Mutating a nanobody against a Legionellales UPF0250 protein

The target is the UPF0250 protein NCTC12239_01719 from Legionellales, and the binder is a 124-residue nanobody. Nothing here is measured in a lab: structures and outcomes alike are computed predictions.

Target sequence: MTKKSIIEFPCDFPVKIIGINSDVFLEEIRIIVNQHFPDFNHDNLTHKLSEKSSYLAITVTVCAINQEMLDSFYQDLTKHPDVKMVL

Starting design: EVQLVESGGGLVQPGGSLRLSCAASGFSFFDLYPIGWVRRAPGKGEELVARILPVFDITSYADSVKGRFTISADISKNTAYLQMNSLRVEDTAVYYCAKGRGFGPSDDPSSYYWGQGTLVTVSS

A model of the two together, with the target as the first chain:
């Protein structure tokens, strides 16, 4: 499912981004987050490496004011060649 | 070739517990395939009751089993488990281990490859 159930906006929305753990993957995701949520506090970004370090799971909690904002963010994340899923 | 071999089904009284196991081969739990448990009872539809993304231990449950069932995986053994507690008569079904056809979680049973199934009967 790429869309969530009905959400009351504005809300804090957790997004989990899983992709290939390249040397630049985390930085590239931070750039996308900042493009869509310029006031995002990067201290609210966490990440976890998979066993064997092949994948990185990044969790961000973003403040979305409407569904269009979330949809635009998801679209840009899925365009990234190293992103494998957005939850 | 993908193989999913379920075990641990049986007859149990209401309120009891069972633990199902799924020994998997033909793919790696280090990859991003979801593993889940689908159940089917006569005259009822198919329900994905639990799924896990083993590599990150990311789990999800159907509302009907939340708080009672726990899915887990042992990556080194390529084996998934379903701990079923507080069993009810309506949990009676054949339970199938299932592997996602692609990466990423899905709640649609048809997007999974299913194993042979193991019967769970909850009856007084």
């Amino acid at each position: 499912m790429t869309k969530k159930s009905i959400i009351e906006f504005p809300c804090d929305f957790p997004v989990k981004i899983i992709g290939i753990n390249s040397d630049v993957f985390l930085e590239e995701i931070r750039i996308i987050v900042n493009q869509h949520f310029p006031d995002f506090n990067h201290d609210n970004l966490t990440h976890k490496l998979s066993e064997k370090s092949s994948y990185l799971a990044i969790t961000v909690t973003v403040c979305a004011i409407n569904q269009e904002m979330l949809d635009s963010f998801y679209q840009d994340l899925t365009k990234h060649p190293d992103v494998k899923m957005v939850l | 070739e993908v193989q999913l071999v379920e075990s641990g089904g049986g007859l149990v009284q209401p309120g009891g517990s069972l633990r199902l196991s799924c020994a998997a081969s033909g793919f790696s739990f280090f990859d991003l395939y979801p593993i889940g448990w689908v159940r089917r009872a006569p005259g009822k539809g198919e329900e994905l009751v639990a799924r896990i993304l083993p590599v990150f231990d990311i789990t999800s449950y159907a509302d009907s089993v939340k708080g009672r069932f726990t899915i887990s995986a042992d990556i080194s053994k390529n084996t998934a488990y379903l701990q079923m507690n507080s069993l009810r008569v309506e949990d009676t079904a054949v339970y199938y281990c299932a592997k996602g056809r692609g990466f990423g979680p899905s709640d649609d049973p048809s997007s999974y490859y299913w194993g042979q199934g193991t019967l769970v009967t909850v009856s007084s």

Numbering is sequential along each chain and follows no antibody scheme. The starting design sits against the target's strands and an adjoining loop. In the binder's CDR1 loop, F30 rests on target E51 and K52, D31 hydrogen-bonds to target Y55, and L32 lies against target I18, Y55, K84 and M85. In CDR2, L53 meets target M85, I58 meets target K16, and F56 nestles among target I18, K48, S50, Y55, L56 and A57. From CDR3, P105 reaches target L87.

Each round mutates the working design, meaning the best binder predicted so far.

Round 1. F30H+V55A is estimated to boost binding. Binder H30 lies against target E51 and K52 as the phenylalanine did, and A55, like the valine, only grazes target S50. A polar ring may suit that charged loop better, but the contacts cannot tell us which mutation helps. Both enter the working design.

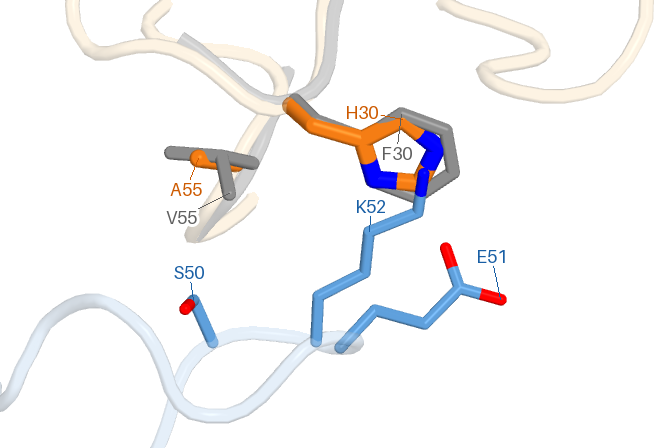
F30H+V55A near target S50, E51 and K52, with old side chains gray, new ones orange and target residues blue. Throughout, dashed lines are the polar contacts of just the one model drawn; the description keeps to bonds found in a majority of the models.

Round 2. Next to the working design, L32T+L53W+P105V is predicted to bind far worse. The original residues cover a largely hydrophobic surface that includes target I18, M85 and L87. The variant cannot be placed reliably, so its contacts are unknown. Lost nonpolar contact or added bulk could be responsible, and the mutations are dropped.

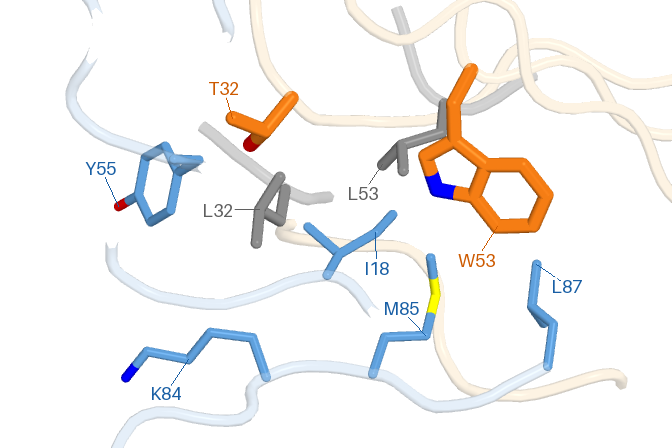
L32T+L53W with target I18, Y55, K84, M85 and L87.

Round 3. With F56I, modelled binding drops steeply. In the working design, F56 touches target I18, L49, S50, Y55, L56 and A57; with isoleucine, no dependable complex emerges. A shorter, branched side chain probably cannot fill the space that the flat ring occupies. F56 stays.

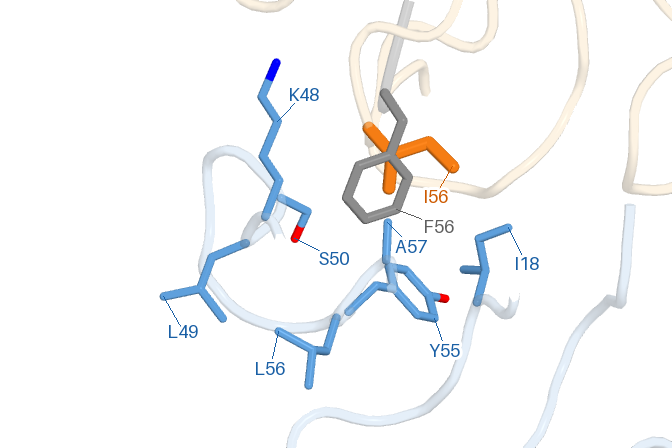
F56I among target I18, K48, L49, S50, Y55, L56 and A57.

Round 4. If G104T+S111D goes ahead, the working design is expected to be roughly matched as a binder. Binder G104 only brushes target M85, T104 makes no lasting contact, and position 111 makes none before or after. Little seems to be at stake here, and neither mutation is kept.

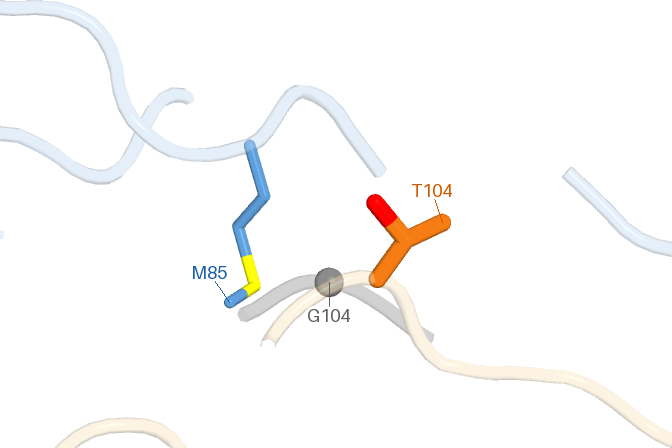
G104T beside target M85.

Round 5. The L32I+F56Y variant binds far worse, by prediction. Both mutations look conservative, but they alter binder residues that share target I18 and Y55, and the variant has no trustworthy placement. A shifted branch or an added hydroxyl might spoil a close fit; this round cannot separate them. Both are discarded.

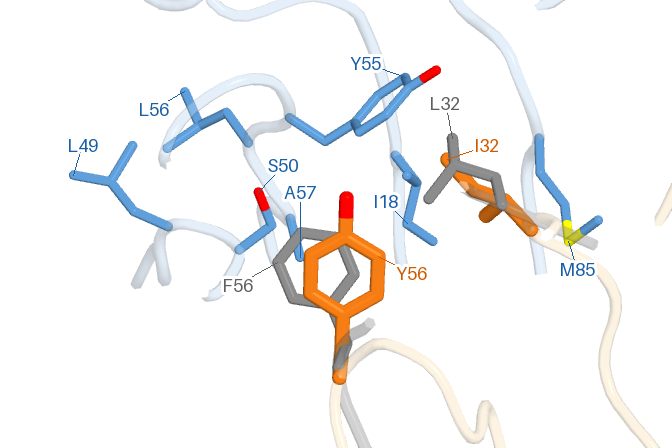
L32I+F56Y with target residues including I18, Y55, A57 and M85.

Round 6. D31L+G104Y is estimated to diminish binding greatly. Leucine's side chain cannot reproduce the hydrogen bond from binder D31 to target Y55, while tyrosine puts a large ring where glycine skimmed target M85. Either could explain why the binder's position becomes uncertain, and neither is carried forward.

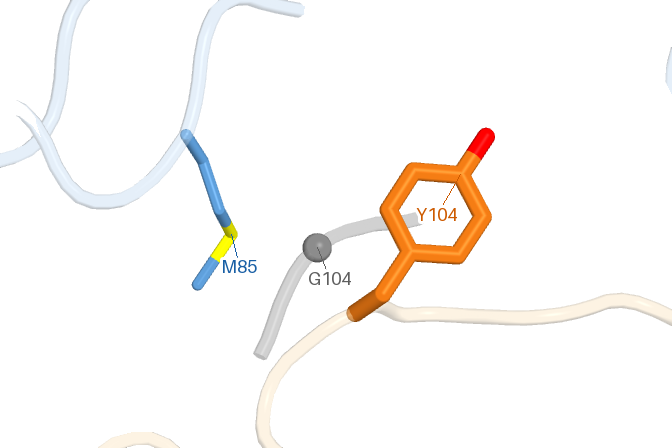
G104Y beside target M85.

Round 7. Compared with the working design, P34W+F103L+P105G is predicted to bind better. Binder P34 had no lasting contact, whereas W34 lies against target M85 and L87. Binder L103 leans on target K84, where F103 only grazed target Y55 and M85, and G105 gives up the proline's contact with target L87. The hydrophobic patch may be better covered overall, though no single mutation can take the credit. All three are kept.

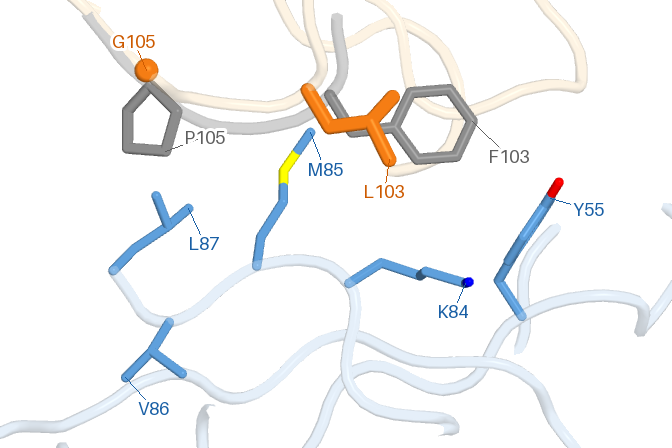
F103L+P105G with target Y55, K84, M85, V86 and L87.

Round 8. With L32H+F56Y+L103R, computed binding falls sharply, and no reliable arrangement remains. Binder L32 and F56 had covered the surface around target I18 and Y55, which may not welcome polar groups. Arginine also brings a positive charge to a position touching target K84, so repulsion is possible. The working design stands.

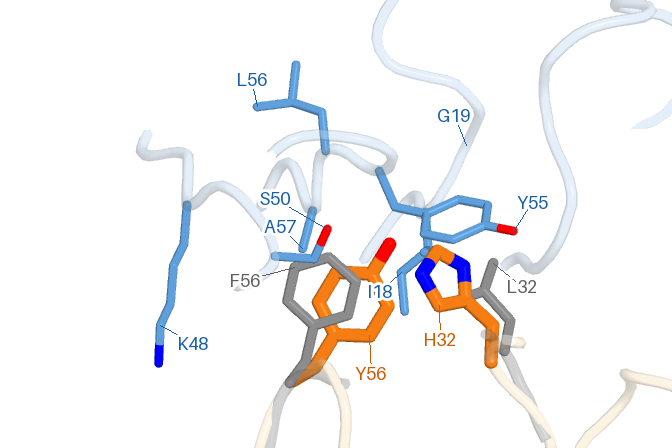
L32H+F56Y, laid onto the earlier design's pose, with target residues including I18, S50, Y55 and A57.

Round 9. If R51I goes ahead, the working design is expected to remain the better binder. Neither arginine nor isoleucine holds a steady contact with the target, so the contacts do not explain the loss. Binder R51 might support the nanobody's own loops, and it is retained.

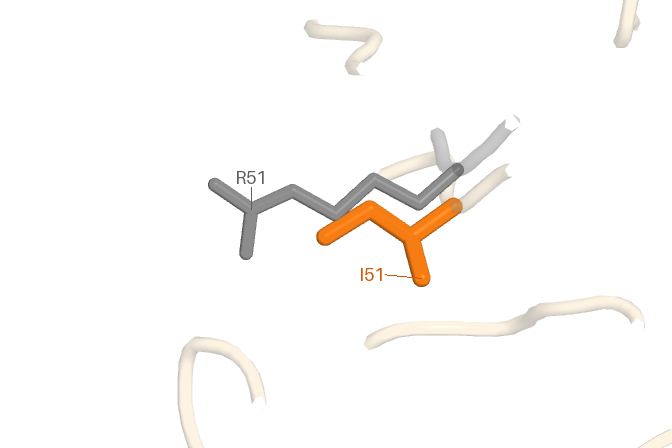
R51I, with no target residue close enough to be drawn.

Round 10. The H30M+F56S+L103E variant binds far worse, according to the prediction. It replaces the binder's rings at target E51 and K52 and around target I18 and A57. Glutamate could in principle pair with target K84, but the complex is too uncertain to show this. None of the mutations is kept.

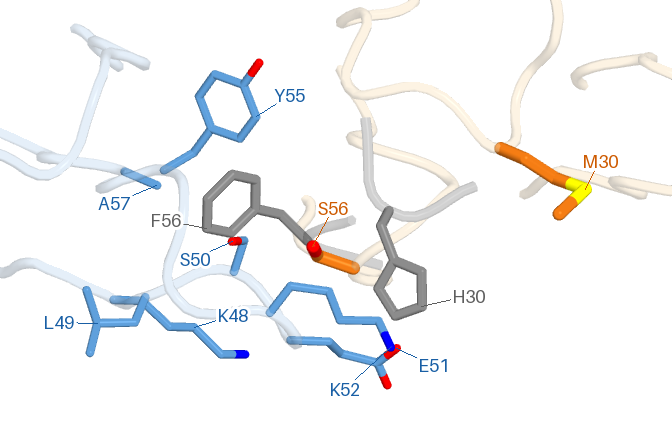
H30M+F56S with target residues including S50, E51, K52, Y55 and A57.

Round 11. W34L is estimated to leave binding about the same. Binder W34 touches target M85 and L87, while leucine keeps only M85. This suggests that a smaller hydrophobic side chain suffices and that reaching target L87 from here is optional. With no clear gain, W34 stays.

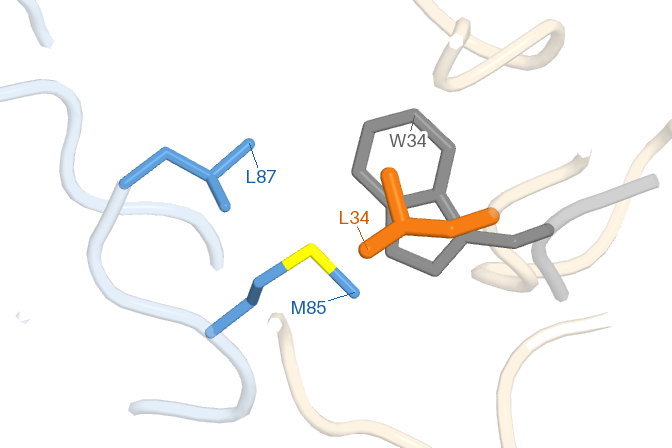
W34L beside target M85 and L87.

Round 12. Next to the working design, the F56M variant is predicted to bind worse. Methionine keeps target I18, S50 and A57 and adds contact with target K48, including a backbone hydrogen bond, but loses target L49, Y55 and L56. Its flexible chain seems to adapt better than isoleucine without replacing the ring's broad face. F56 is retained.

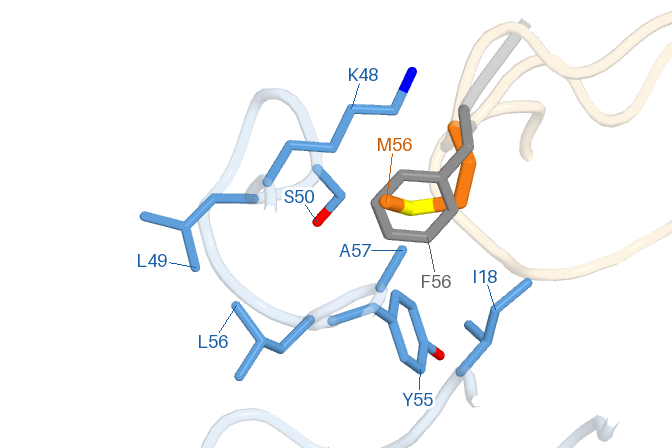
F56M among target I18, K48, L49, S50, Y55, L56 and A57.

Round 13. With H30T, modelled binding drops. Binder H30 spans target E51 and K52, whereas threonine touches only K52. Threonine is polar too, so the loss suggests that reach matters at this loop. The working design keeps H30.

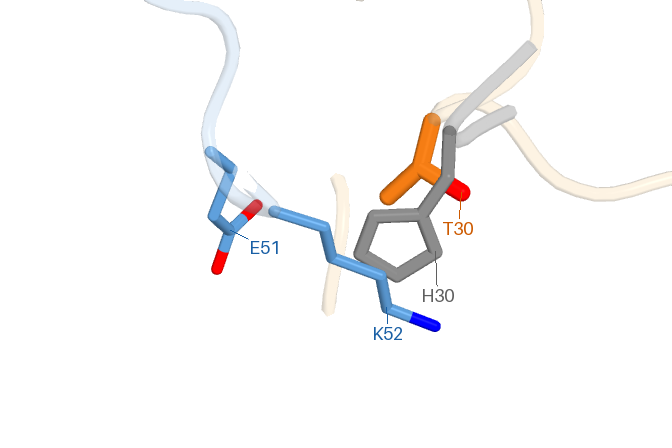
H30T beside target E51 and K52.

Round 14. If Y33N goes ahead, the working design is expected to be outperformed. Neither residue has a lasting contact with the target, but elsewhere binder H30 gains a hydrogen bond to target E51 and binder L103 gains contact with target M85. The smaller side chain may let the neighboring loops settle differently. Y33N is adopted.

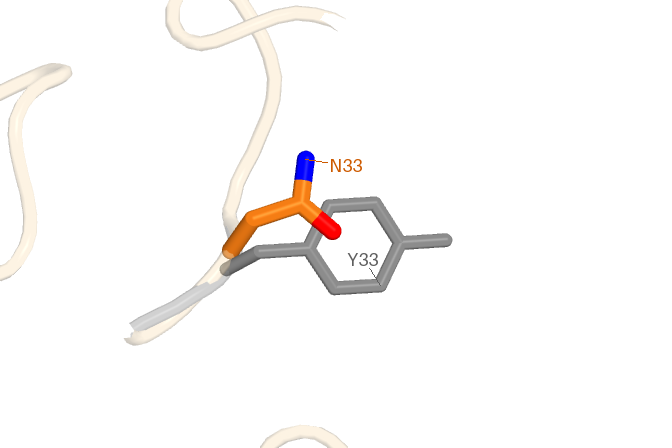
Y33N, with no target residue near enough to appear.

Round 15. The F56Y variant binds far worse, by prediction, and cannot be positioned with confidence. Binder F56 fits among target I18, K48 to S50 and Y55 to A57. Unlike rounds 5 and 8, this round isolates the added hydroxyl, which may lack room or a hydrogen-bonding partner. The mutation is dropped.

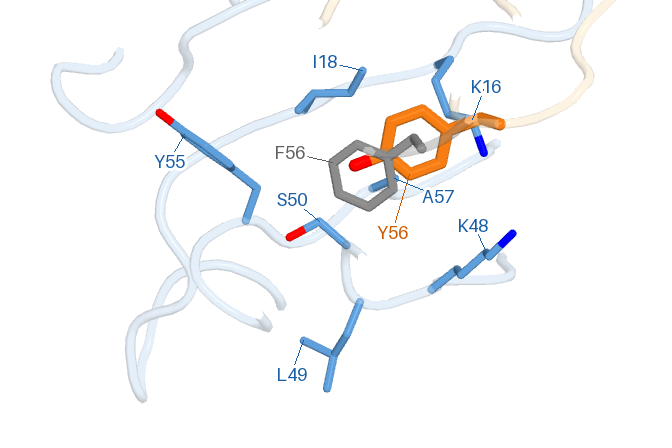
F56Y among target K16, I18, K48, L49, S50, Y55 and A57.

Round 16. L53W is estimated to diminish binding greatly. Binder L53 rests on target M85, and the tryptophan variant yields no dependable complex, perhaps because its large rings crowd the interface. This mutation may also have contributed in round 2, although the surrounding sequence differed. L53 stays.

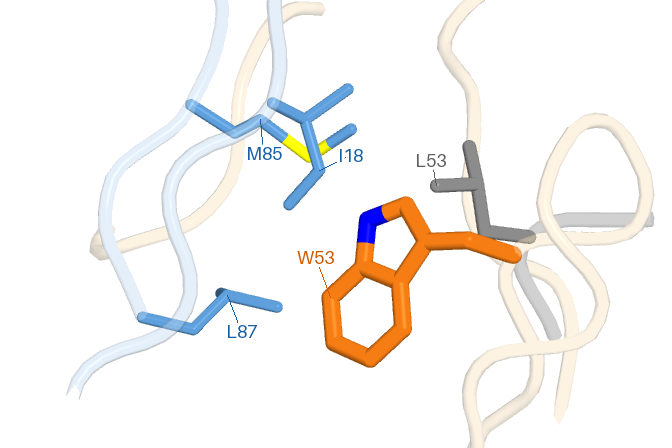
L53W with target I18, M85 and L87.

The best design overall comes from round 14 and carries F30H+Y33N+P34W+V55A+F103L+P105G. It is predicted to bind far better than the start, with moderate confidence in the modelled interface.

Final design: EVQLVESGGGLVQPGGSLRLSCAASGFSFHDLNWIGWVRRAPGKGEELVARILPAFDITSYADSVKGRFTISADISKNTAYLQMNSLRVEDTAVYYCAKGRGLGGSDDPSSYYWGQGTLVTVSS

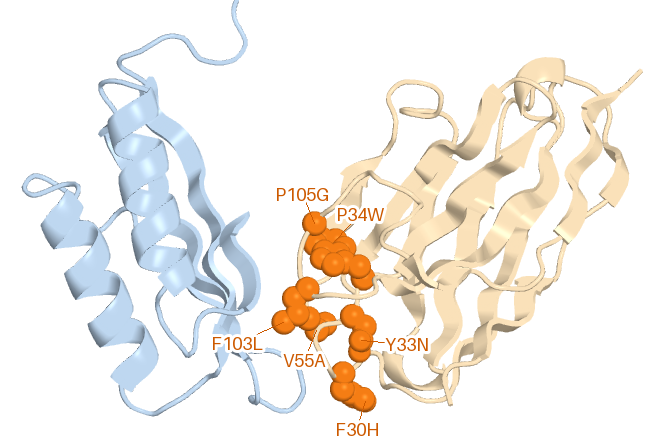
The whole final complex, with the target pale blue, the binder pale orange and side chains that differ from the start as orange spheres.

The predictions favor a binder that covers the target's strands with closely fitted hydrophobic side chains. The clearest preference is for phenylalanine at binder position 56, against target I18, K48 to S50 and Y55 to A57. Around target M85, they favor leucine at position 53 and accept either tryptophan or leucine at 34. Binder L32 and L103 extend this coverage to target K84, though neither is mutated alone, and binder I58 touches target K16 and L87 but is untested.

Among polar residues, the favored design has histidine at position 30, reaching target E51 and K52, and keeps D31 for its hydrogen bond to target Y55, whose separate contribution is unknown. Binder positions without steady contacts matter too: asparagine is preferred to tyrosine at 33, and arginine to isoleucine at 51. The predictions argue against isoleucine, tyrosine or, less severely, methionine at 56, against tryptophan at 53, and against shortening position 30 to threonine.